# Interface mutations in a nanobody against a BTB domain-containing protein

The target is a BTB domain-containing protein from Pooideae.

Target sequence: MDAEVFKTLLQFIYTDSLPLVEEATTAEKLLFAADRYRLDKLKLACEEALCRHVSMDSVVVTLVLAERHSCPVLRGACMRFLSSPGNLEAVVASDGFDLLKTGSPSALLQLVVNKVMRQEQ

Starting nanobody sequence: QVQLQESGGGLVQAGGSLRLSCAASGTNVRYHSMGWYRQAPGKQREWVAGIRPLGDIDYADFVKGRFTISRDNAKNTVFLQMNSLKPEDTAVYYCNRVRWRTREPLGPWGKGTQVTVSS

Computed backbone of the complex, before any changes:
Amino acid sequence: MDAEVFKTLLQFIYTDSLPLVEEATTAEKLLFAADRYRLDKLKLACEEALCRHVSMDSVVVTLVLAERHSCPVLRGACMRFLSSPGNLEAVVASDGFDLLKTGSPSALLQLVVNKVMRQEQ
Amino acid sequence: QVQLQESGGGLVQAGGSLRLSCAASGTNVRYHSMGWYRQAPGKQREWVAGIRPLGDIDYADFVKGRFTISRDNAKNTVFLQMNSLKPEDTAVYYCNRVRWRTREPLGPWGKGTQVTVSS
């Protein structure tokens, strides 16, 4: 565990004060620690920080992380992003598609099925 | 624009060690598969090692056990730690973003960094 992440974790445990989490890398590391130690308030704060970093570049990695760590708020943000017009197609055309297929196959299937069902209407 | 700068090469005796760096700008190494390749004089560029965004690692058969790929997302940098170097490792080393399934490089090549291993 990263020493700065561990210090932040301890500070939250002793003070019950949510840290300011601005950087995606820091939020990710802290999310893993919060999930491991079942710190639900901290975990949600890290999810909310990562939601602010959802973009075309980040969405696949973020979705896979959200499923690995059972992060429904973050997963929902990623699914809404990918449901926006053009975004799933752009991911399928990108180098992120391999990770989406192997890391979140059920999410990919859901996105494709929902898109097909909407177009048939 | 995506730019990748390789560094850390040099002249080293057989059995020595070097650590190569691949500093990125215009892209986030955190979100992409990254790979190291090498090219000796008169040879085709060949795969050395790769790392996926979430940590899966692949090594070419000839380098397993001697080289270690890693990534520092905060520094936006990928590393190749090379130990127990052999004269056969003499080459220019390059990094690139990679299509994981095929090991295909996705961007233009940088200048690379020369590694020379003397007997």

All structures and binding outcomes here are computed, not measured: they are in silico predictions that rest on a model's interface score. Residues are numbered sequentially along each chain as shown.

## Tyr31 and its neighbours

The first variant is the nanobody carrying Y31R/P53L, which is predicted to fall far short of the parent, here the starting design, in binding the target. The parent is retained. Tyr31 lies in CDR1 and packs on the target's Asp57, Ser58 and Val61, while Pro53 in CDR2 packs on the target's Val61 and Leu99. With both residues replaced, the model settles on no reliable binding arrangement, so the new side chains have no contacts to interpret. A likely factor is the exchange of an aromatic ring for a flexible, charged chain at position 31, although the effect of P53L cannot be separated from it.

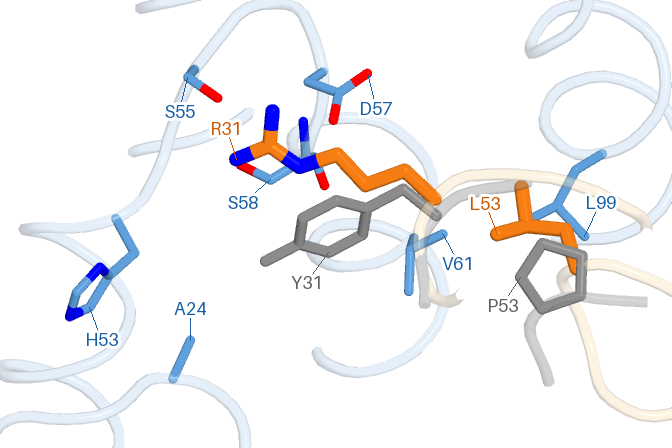
Close-up of Y31R/P53L laid onto the earlier design's pose, with the old side chains in gray, the new ones in orange and target residues, including Asp57, Ser58, Val61 and Leu99, in blue. In every panel, a dashed line is a polar contact in that particular model; the discussion ignores those that don't recur across predictions.

With Y31H/R97H, the nanobody may well bind the target about as the parent does, by prediction. The mutations are not carried forward. His31 still packs on the target's Asp57, Ser58 and Val61, and its side chain adds hydrogen bonds to Asp57, including one to that residue's backbone. In CDR3, Arg97 forms a salt bridge with the target's Asp95, whereas His97 makes only slight contact there. Leu54 in CDR2 also loses its packing on the target's Val64 and Leu65. The even outcome may reflect gains around Asp57 offsetting these losses, since histidine keeps a ring at position 31 and adds polarity.

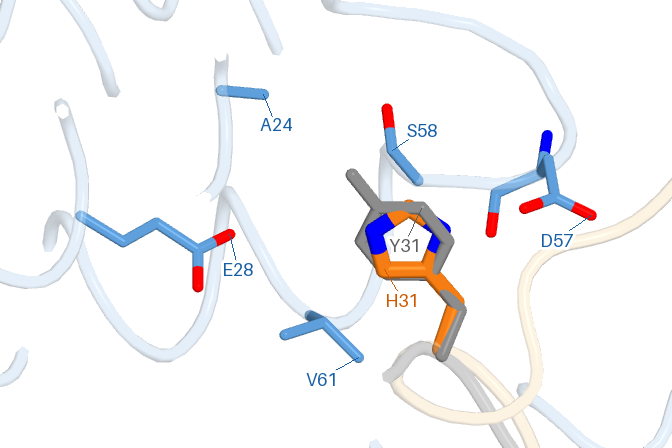
Close-up of Y31H, with target residues Asp57, Ser58 and Val61 among those drawn.

## Position 54 and the CDR3 loop

The L54F/R99Y variant is set against the parent, and its predicted binding to the target is found to be superior. It becomes the new parent. Leu54, in CDR2, packs on the target's Val61, Val64, Leu65 and Arg68; Phe54 keeps all of these and reaches Leu99 as well. In CDR3, Arg99 has only marginal contact with the target's Ser94 and Asp95, while Tyr99 packs on both. The salt bridge between the binder's Arg97 and Asp95 disappears, yet the prediction still improves. The larger aromatic side chains probably cover more of the target surface, but the two mutations arrive together and neither can be credited alone.

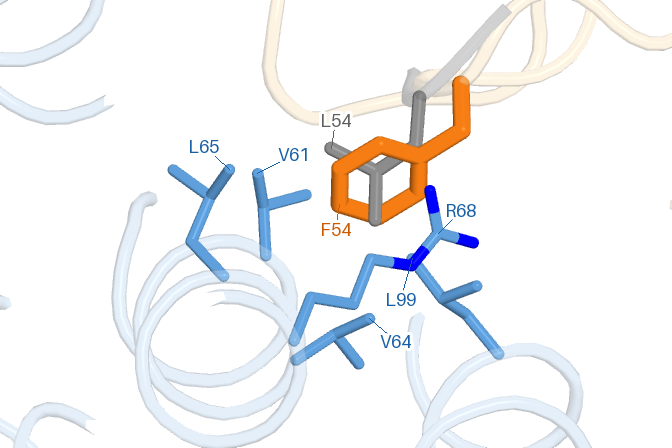
Close-up of L54F, with target residues Val61, Val64, Leu65, Arg68 and Leu99 drawn.

The effect of Y31I/V98Y on binding is predicted to be strongly negative, and the parent stays in place. Tyr31 again starts out packed on the target's Asp57, Ser58 and Val61, and Val98 in CDR3 lies at the edge of the interface, near Asp95. The model finds no dependable placement for the variant, which leaves the fate of either contact unknown. Isoleucine is hydrophobic enough for Val61 but has neither the ring nor the polar group of tyrosine, which may explain part of the loss.

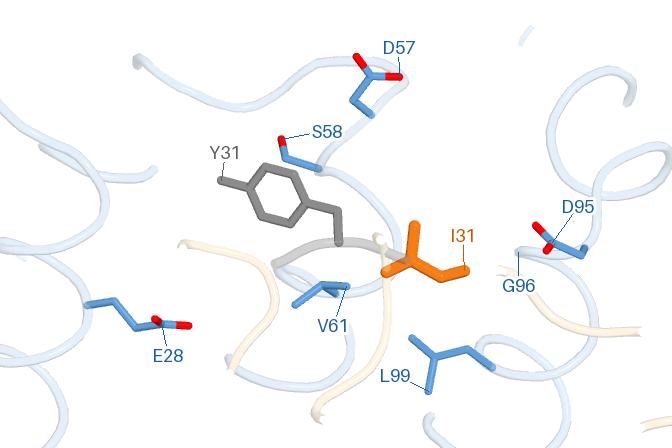
Close-up of Y31I, with target residues Asp57, Ser58, Val61 and Asp95 among those drawn.

## CDR1 charges and the CDR2 tip

The sequence containing R30D/H32K is predicted to bind the target far more loosely, so it is not adopted. Both positions are in CDR1. In the parent, Arg30 forms a salt bridge with the target's Glu28, and His32 hydrogen-bonds to Asp57 while packing on Asp57 and Asp95. No trustworthy pose emerges for the variant. Aspartate at position 30 would place a negative charge where the parent pairs a positive one with Glu28, and the resulting repulsion is a plausible cause. The contribution of H32K remains unresolved.

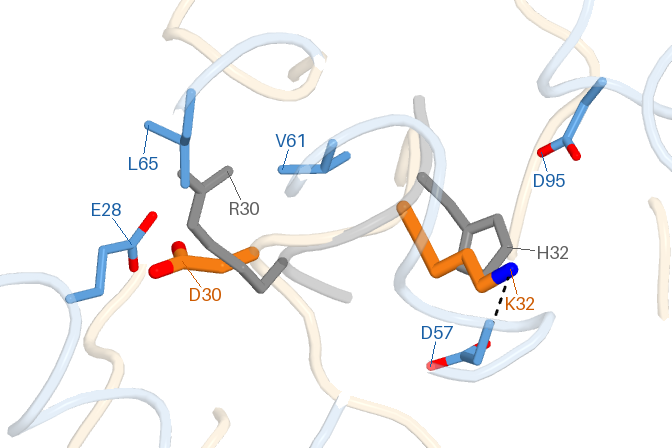
Close-up of R30D/H32K, with target residues Glu28, Asp57 and Asp95 among those drawn.

Next is the nanobody carrying F54L/Y99S, which is predicted to underperform the parent in binding the target. The parent is unchanged. Leu54 keeps its packing on the target's Val61, Val64 and Arg68 but loses Leu65 and Leu99. Ser99 holds no lasting contact with the target, where Tyr99 packs on Ser94 and Asp95. Arg97 regains its salt bridge with Asp95 and Arg30 gains a hydrogen bond to the target's Thr25, but hydrogen bonds from Thr27 and from the backbone of Asn28 to Asp57 are lost. Smaller side chains at positions 54 and 99 probably leave target surface uncovered, and the recovered salt bridge does not make up for it.

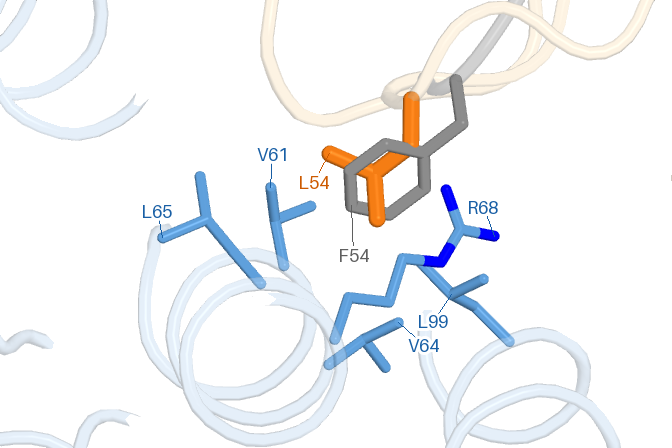
Close-up of F54L, with target residues Val61, Val64, Leu65, Arg68 and Leu99 drawn.

## CDR1 near Asp57 and CDR3 near Asp98

With N28H/R101K, the nanobody may well bind the target more avidly than the parent, according to the prediction. This variant becomes the parent, now carrying L54F/R99Y/N28H/R101K. In CDR1, residue 28 hydrogen-bonds to the target's Asp57 through its backbone, before and after the change. In CDR3, both Arg101 and Lys101 pack on the target's Asp98 and form a salt bridge with it, but the arginine also sits close to the target's own Lys101. That clash of like charges is no longer seen with lysine. Its relief may help, though the share owed to N28H is unknown.

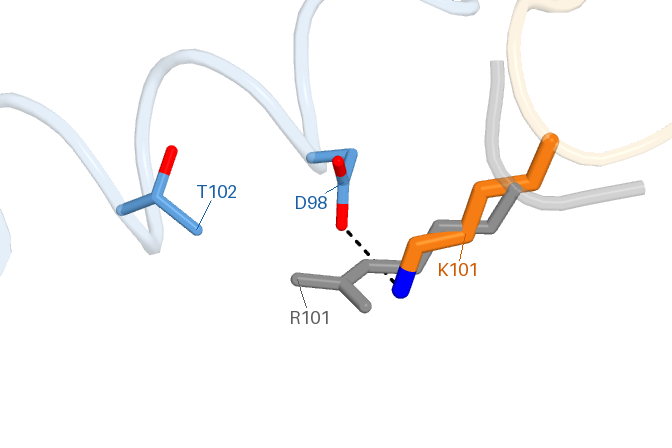
Close-up of R101K, with target residues Asp98 and Thr102 drawn.

The H32R/V98K variant is set against the parent, and its predicted binding is found to be far inferior. The parent is kept. Arg32 replaces the hydrogen bond and packing of His32 at Asp57 with salt bridges to the target's Asp57 and Asp95. Lys98 stays as peripheral to Asp95 as Val98 was. The whole pose shifts, however, and the binder's Lys101 loses its packing and salt bridge with Asp98. The new charge pairs therefore appear to come at the expense of an existing one.

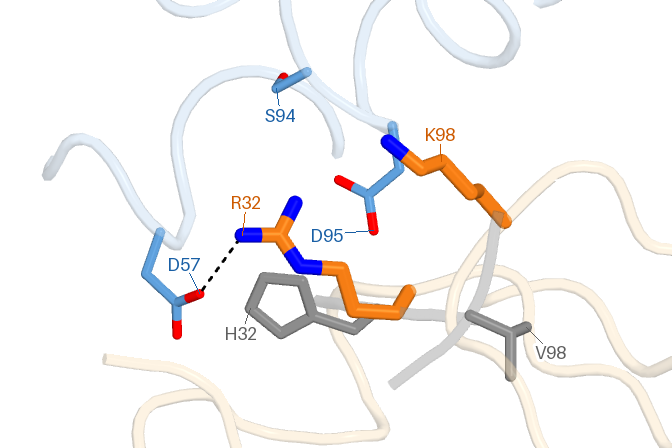
Close-up of H32R/V98K, with target residues Asp57, Ser94 and Asp95 drawn.

The effect of H28I/F54L on binding is predicted to be strongly negative, and the parent stands. Ile28 has no stable contact with the target, so the backbone hydrogen bond to Asp57 is gone, as is the one from Thr27. Leu54 loses Leu65 and Leu99, and Pro53 also loses its packing on Leu99. Arg30 gains contacts with the target's Ala24 and Thr25, without rescuing the prediction. The smaller residue at position 54 probably weakens the hydrophobic contact, but the pair does not show how much each mutation costs.

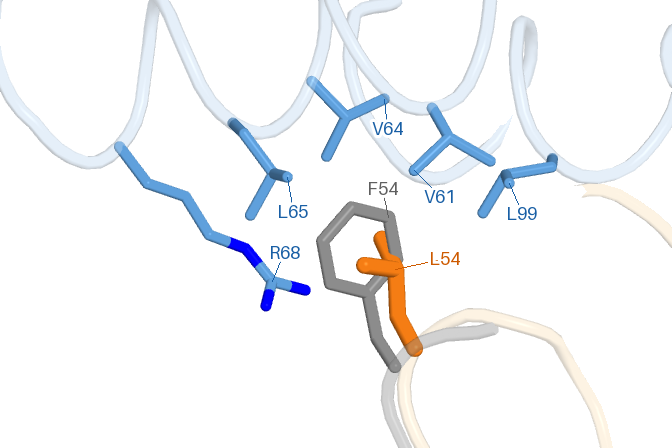
Close-up of F54L, with target residues Val61, Val64, Leu65, Arg68 and Leu99 drawn.

The sequence containing Y31T/K101T is predicted to bind the target much more loosely, and the parent is not replaced. Tyr31 packs on the target's Asp57, Ser58 and Val61, and the binder's Lys101 packs on and forms a salt bridge with Asp98. The variant yields no pose that can be relied on. Threonine is small and uncharged, so it can supply neither the ring at position 31 nor the positive charge at position 101. Either lack could contribute.

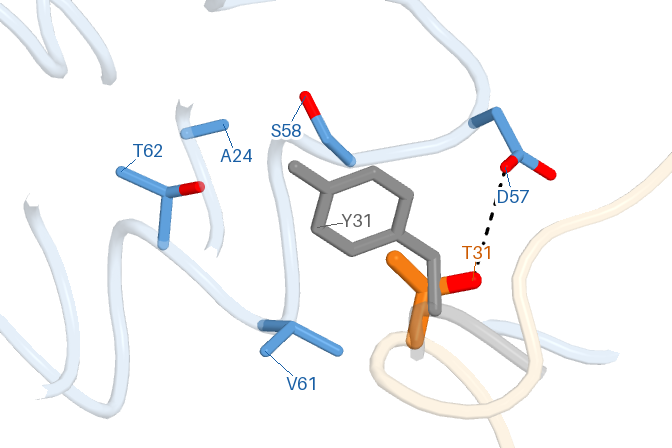
Close-up of Y31T, with target residues Asp57, Ser58 and Val61 among those drawn.

Next is the nanobody carrying R30G/K101R, which is predicted to underperform the parent. It is set aside. Gly30 makes only glancing contact with the target's Val61, and the salt bridge from Arg30 to Glu28 is lost. Arg101 still packs on Asp98, but its salt bridge is no longer seen and it again sits close to the target's Lys101. His32 gains packing on Asp95. Loss of favorable charge pairing is the likeliest reason, with the balance between the two positions left open.

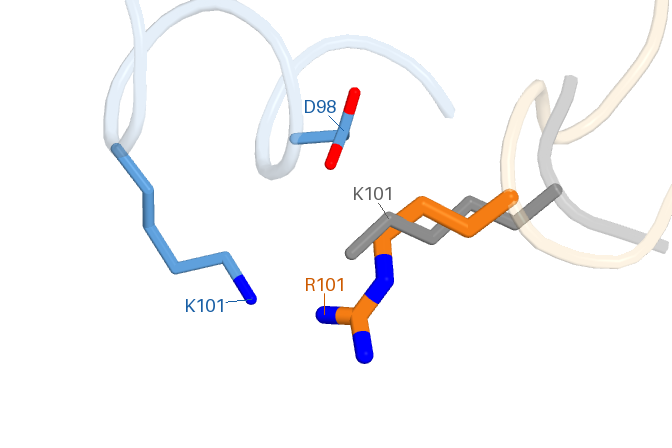
Close-up of K101R, with target residues Asp98 and Lys101 drawn.

## CDR1 and CDR2 across the interface

With Y31N/R52I, the nanobody may well bind the target far less avidly, by prediction, and the parent is retained. The side chain of Asn31 hydrogen-bonds to Asp57, including its backbone, and packs on Asp57 and Ser58, but contact with Val61 is lost. In CDR2, Arg52 forms a salt bridge with the target's Asp98, while Ile52 only brushes Leu99. The binder's Lys101 also loses its salt bridge with Asp98, although the backbone of Trp100 gains a hydrogen bond there. An uncharged residue at position 52 cannot pair with Asp98, which probably matters, alongside the smaller side chain at position 31.

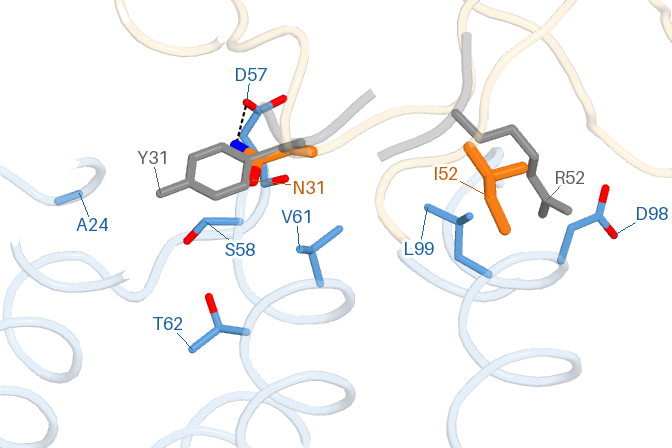
Close-up of Y31N/R52I, with target residues Asp57, Ser58, Val61, Asp98 and Leu99 among those drawn.

The Y31L/R52F variant is set against the parent, and its predicted binding is found to be far inferior. The parent does not change. Tyr31 and its packing on Asp57, Ser58 and Val61 are replaced, as is Arg52 with its salt bridge to Asp98. The model cannot place this variant with confidence. Both new side chains are hydrophobic and face acidic target residues, a plausible source of the loss that does not tell the two apart.

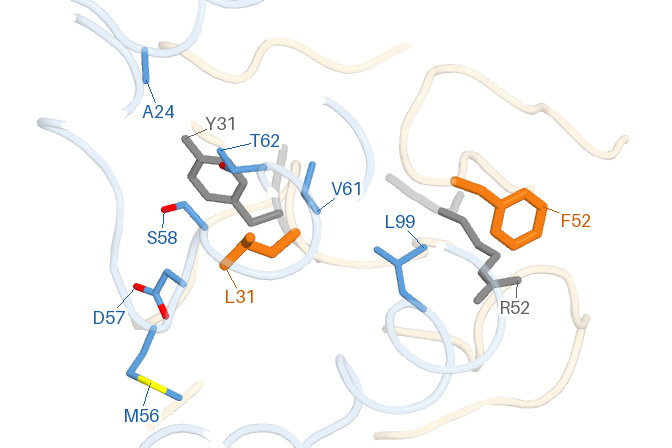
Close-up of Y31L/R52F, with target residues Asp57, Ser58, Val61 and Leu99 among those drawn.

The effect of F54L/Y99R on binding is predicted to be strongly negative, and the parent remains. These mutations restore the starting residues at both positions. Leu54 keeps its packing on the target's Val64 and Leu65 but loses Val61, Arg68 and Leu99, and Arg99 has only weak contact with Ser94 and Asp95. The result agrees with the gain predicted when the two aromatic residues came in together, and loss of their larger surface is the probable cause.

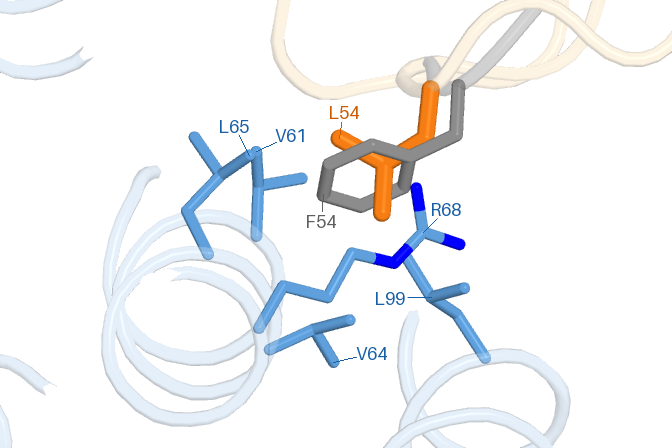
Close-up of F54L, with target residues Val61, Val64, Leu65, Arg68 and Leu99 drawn.

The sequence containing R30I/R52K is predicted to bind the target much more loosely, and the parent is kept. Ile30 packs on the target's Thr25 but cannot replace the salt bridge to Glu28. Lys52 keeps the positive charge of Arg52, yet finds no lasting contact with Asp98 or any other target residue. Packing of Pro53 on Leu99 and of Phe54 on Leu65 is lost too, while His32 gains packing on Asp95. The missing charge pairs probably account for much of the drop.

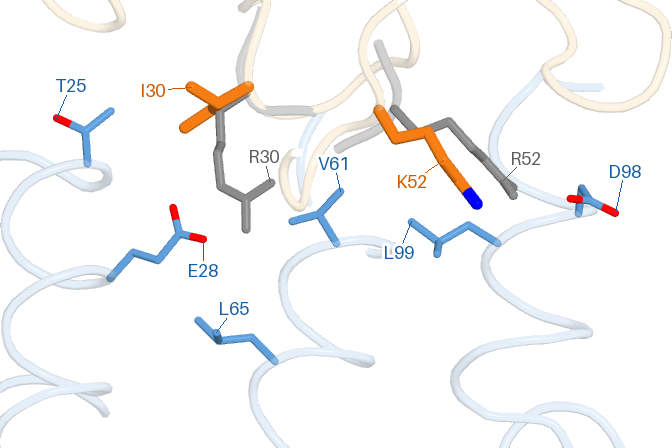
Close-up of R30I/R52K, with target residues Thr25, Glu28, Asp98 and Leu99 among those drawn.

Next is the nanobody carrying Y31I/F54L, which is predicted to fall far short of the parent. The parent is retained. Tyr31 packs on Asp57, Ser58 and Val61, and Phe54 on Val61, Val64, Leu65, Arg68 and Leu99. The variant has no pose firm enough to show what survives. Both mutations exchange an aromatic ring for a smaller aliphatic chain on neighbouring parts of the target, which may be why the arrangement fails.

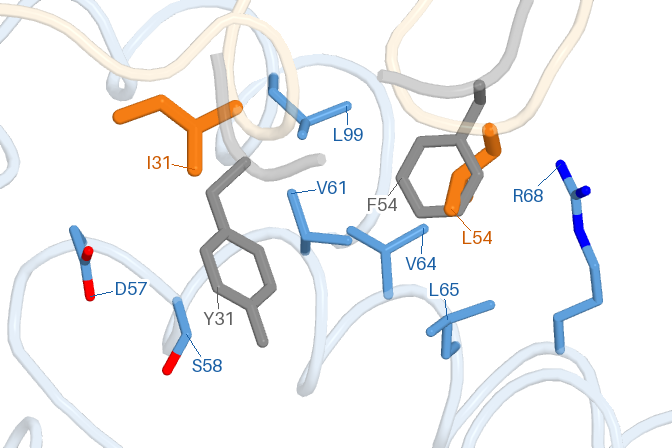
Close-up of Y31I/F54L, with target residues Asp57, Ser58, Val61, Val64, Leu65, Arg68 and Leu99 drawn.

## The best design

The best design overall is the starting nanobody with L54F/R99Y/N28H/R101K. It is predicted to bind far better than the starting design, in a confidently modelled pose.

Best nanobody sequence: QVQLQESGGGLVQAGGSLRLSCAASGTHVRYHSMGWYRQAPGKQREWVAGIRPFGDIDYADFVKGRFTISRDNAKNTVFLQMNSLKPEDTAVYYCNRVYWKTREPLGPWGKGTQVTVSS

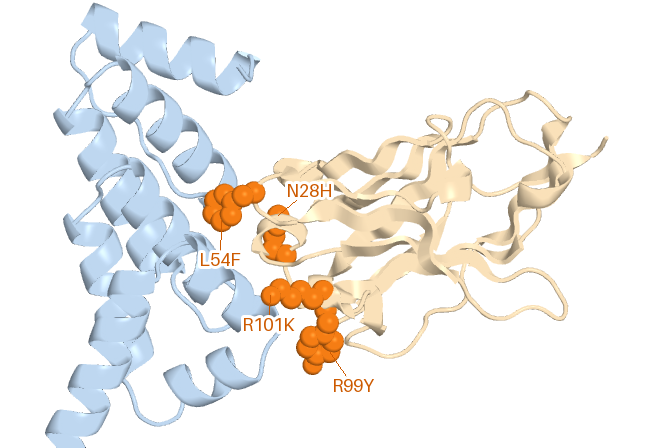
The whole final complex, with the target in pale blue, the binder in pale orange and the side chains that differ from the start as orange spheres.

## What this target wants from a binder

The predictions favor a binder that joins aromatic packing to well-placed positive charge. Position 31 calls for an aromatic side chain with some polar character: tyrosine serves well, and histidine is tolerated alongside R97H. Arginine, isoleucine, leucine, threonine and asparagine all appear in much weaker variants, though always with a second mutation. Position 54 favors phenylalanine, which spans the hydrophobic patch from Val61 to Leu99. Every return to leucine coincides with a loss, again never in isolation. Tyrosine at position 99 suits Ser94 and Asp95 better than serine or arginine seems to, with the same caveat.

The target's acidic residues reward positive charge, but only in the right place. Arginine is favored at position 30, opposite Glu28, and at position 52, opposite Asp98, where even lysine loses contact. Lysine is favored at position 101, where arginine also comes close to the target's Lys101. Histidine at position 32 is best left alone, since variants with lysine or arginine there fare much worse. At position 28, the backbone hydrogen bond to Asp57 is worth preserving; histidine keeps it, and isoleucine does not.

The predictions advise against a negative charge near Glu28, small or aliphatic replacements at the aromatic positions, and new charges that displace existing pairs. The salt bridge from Arg97 to Asp95 looks dispensable, as the best design lacks it. Pro53 packs on Val61 and Leu99, but its only replacement was tested together with Y31R, so its own importance remains open.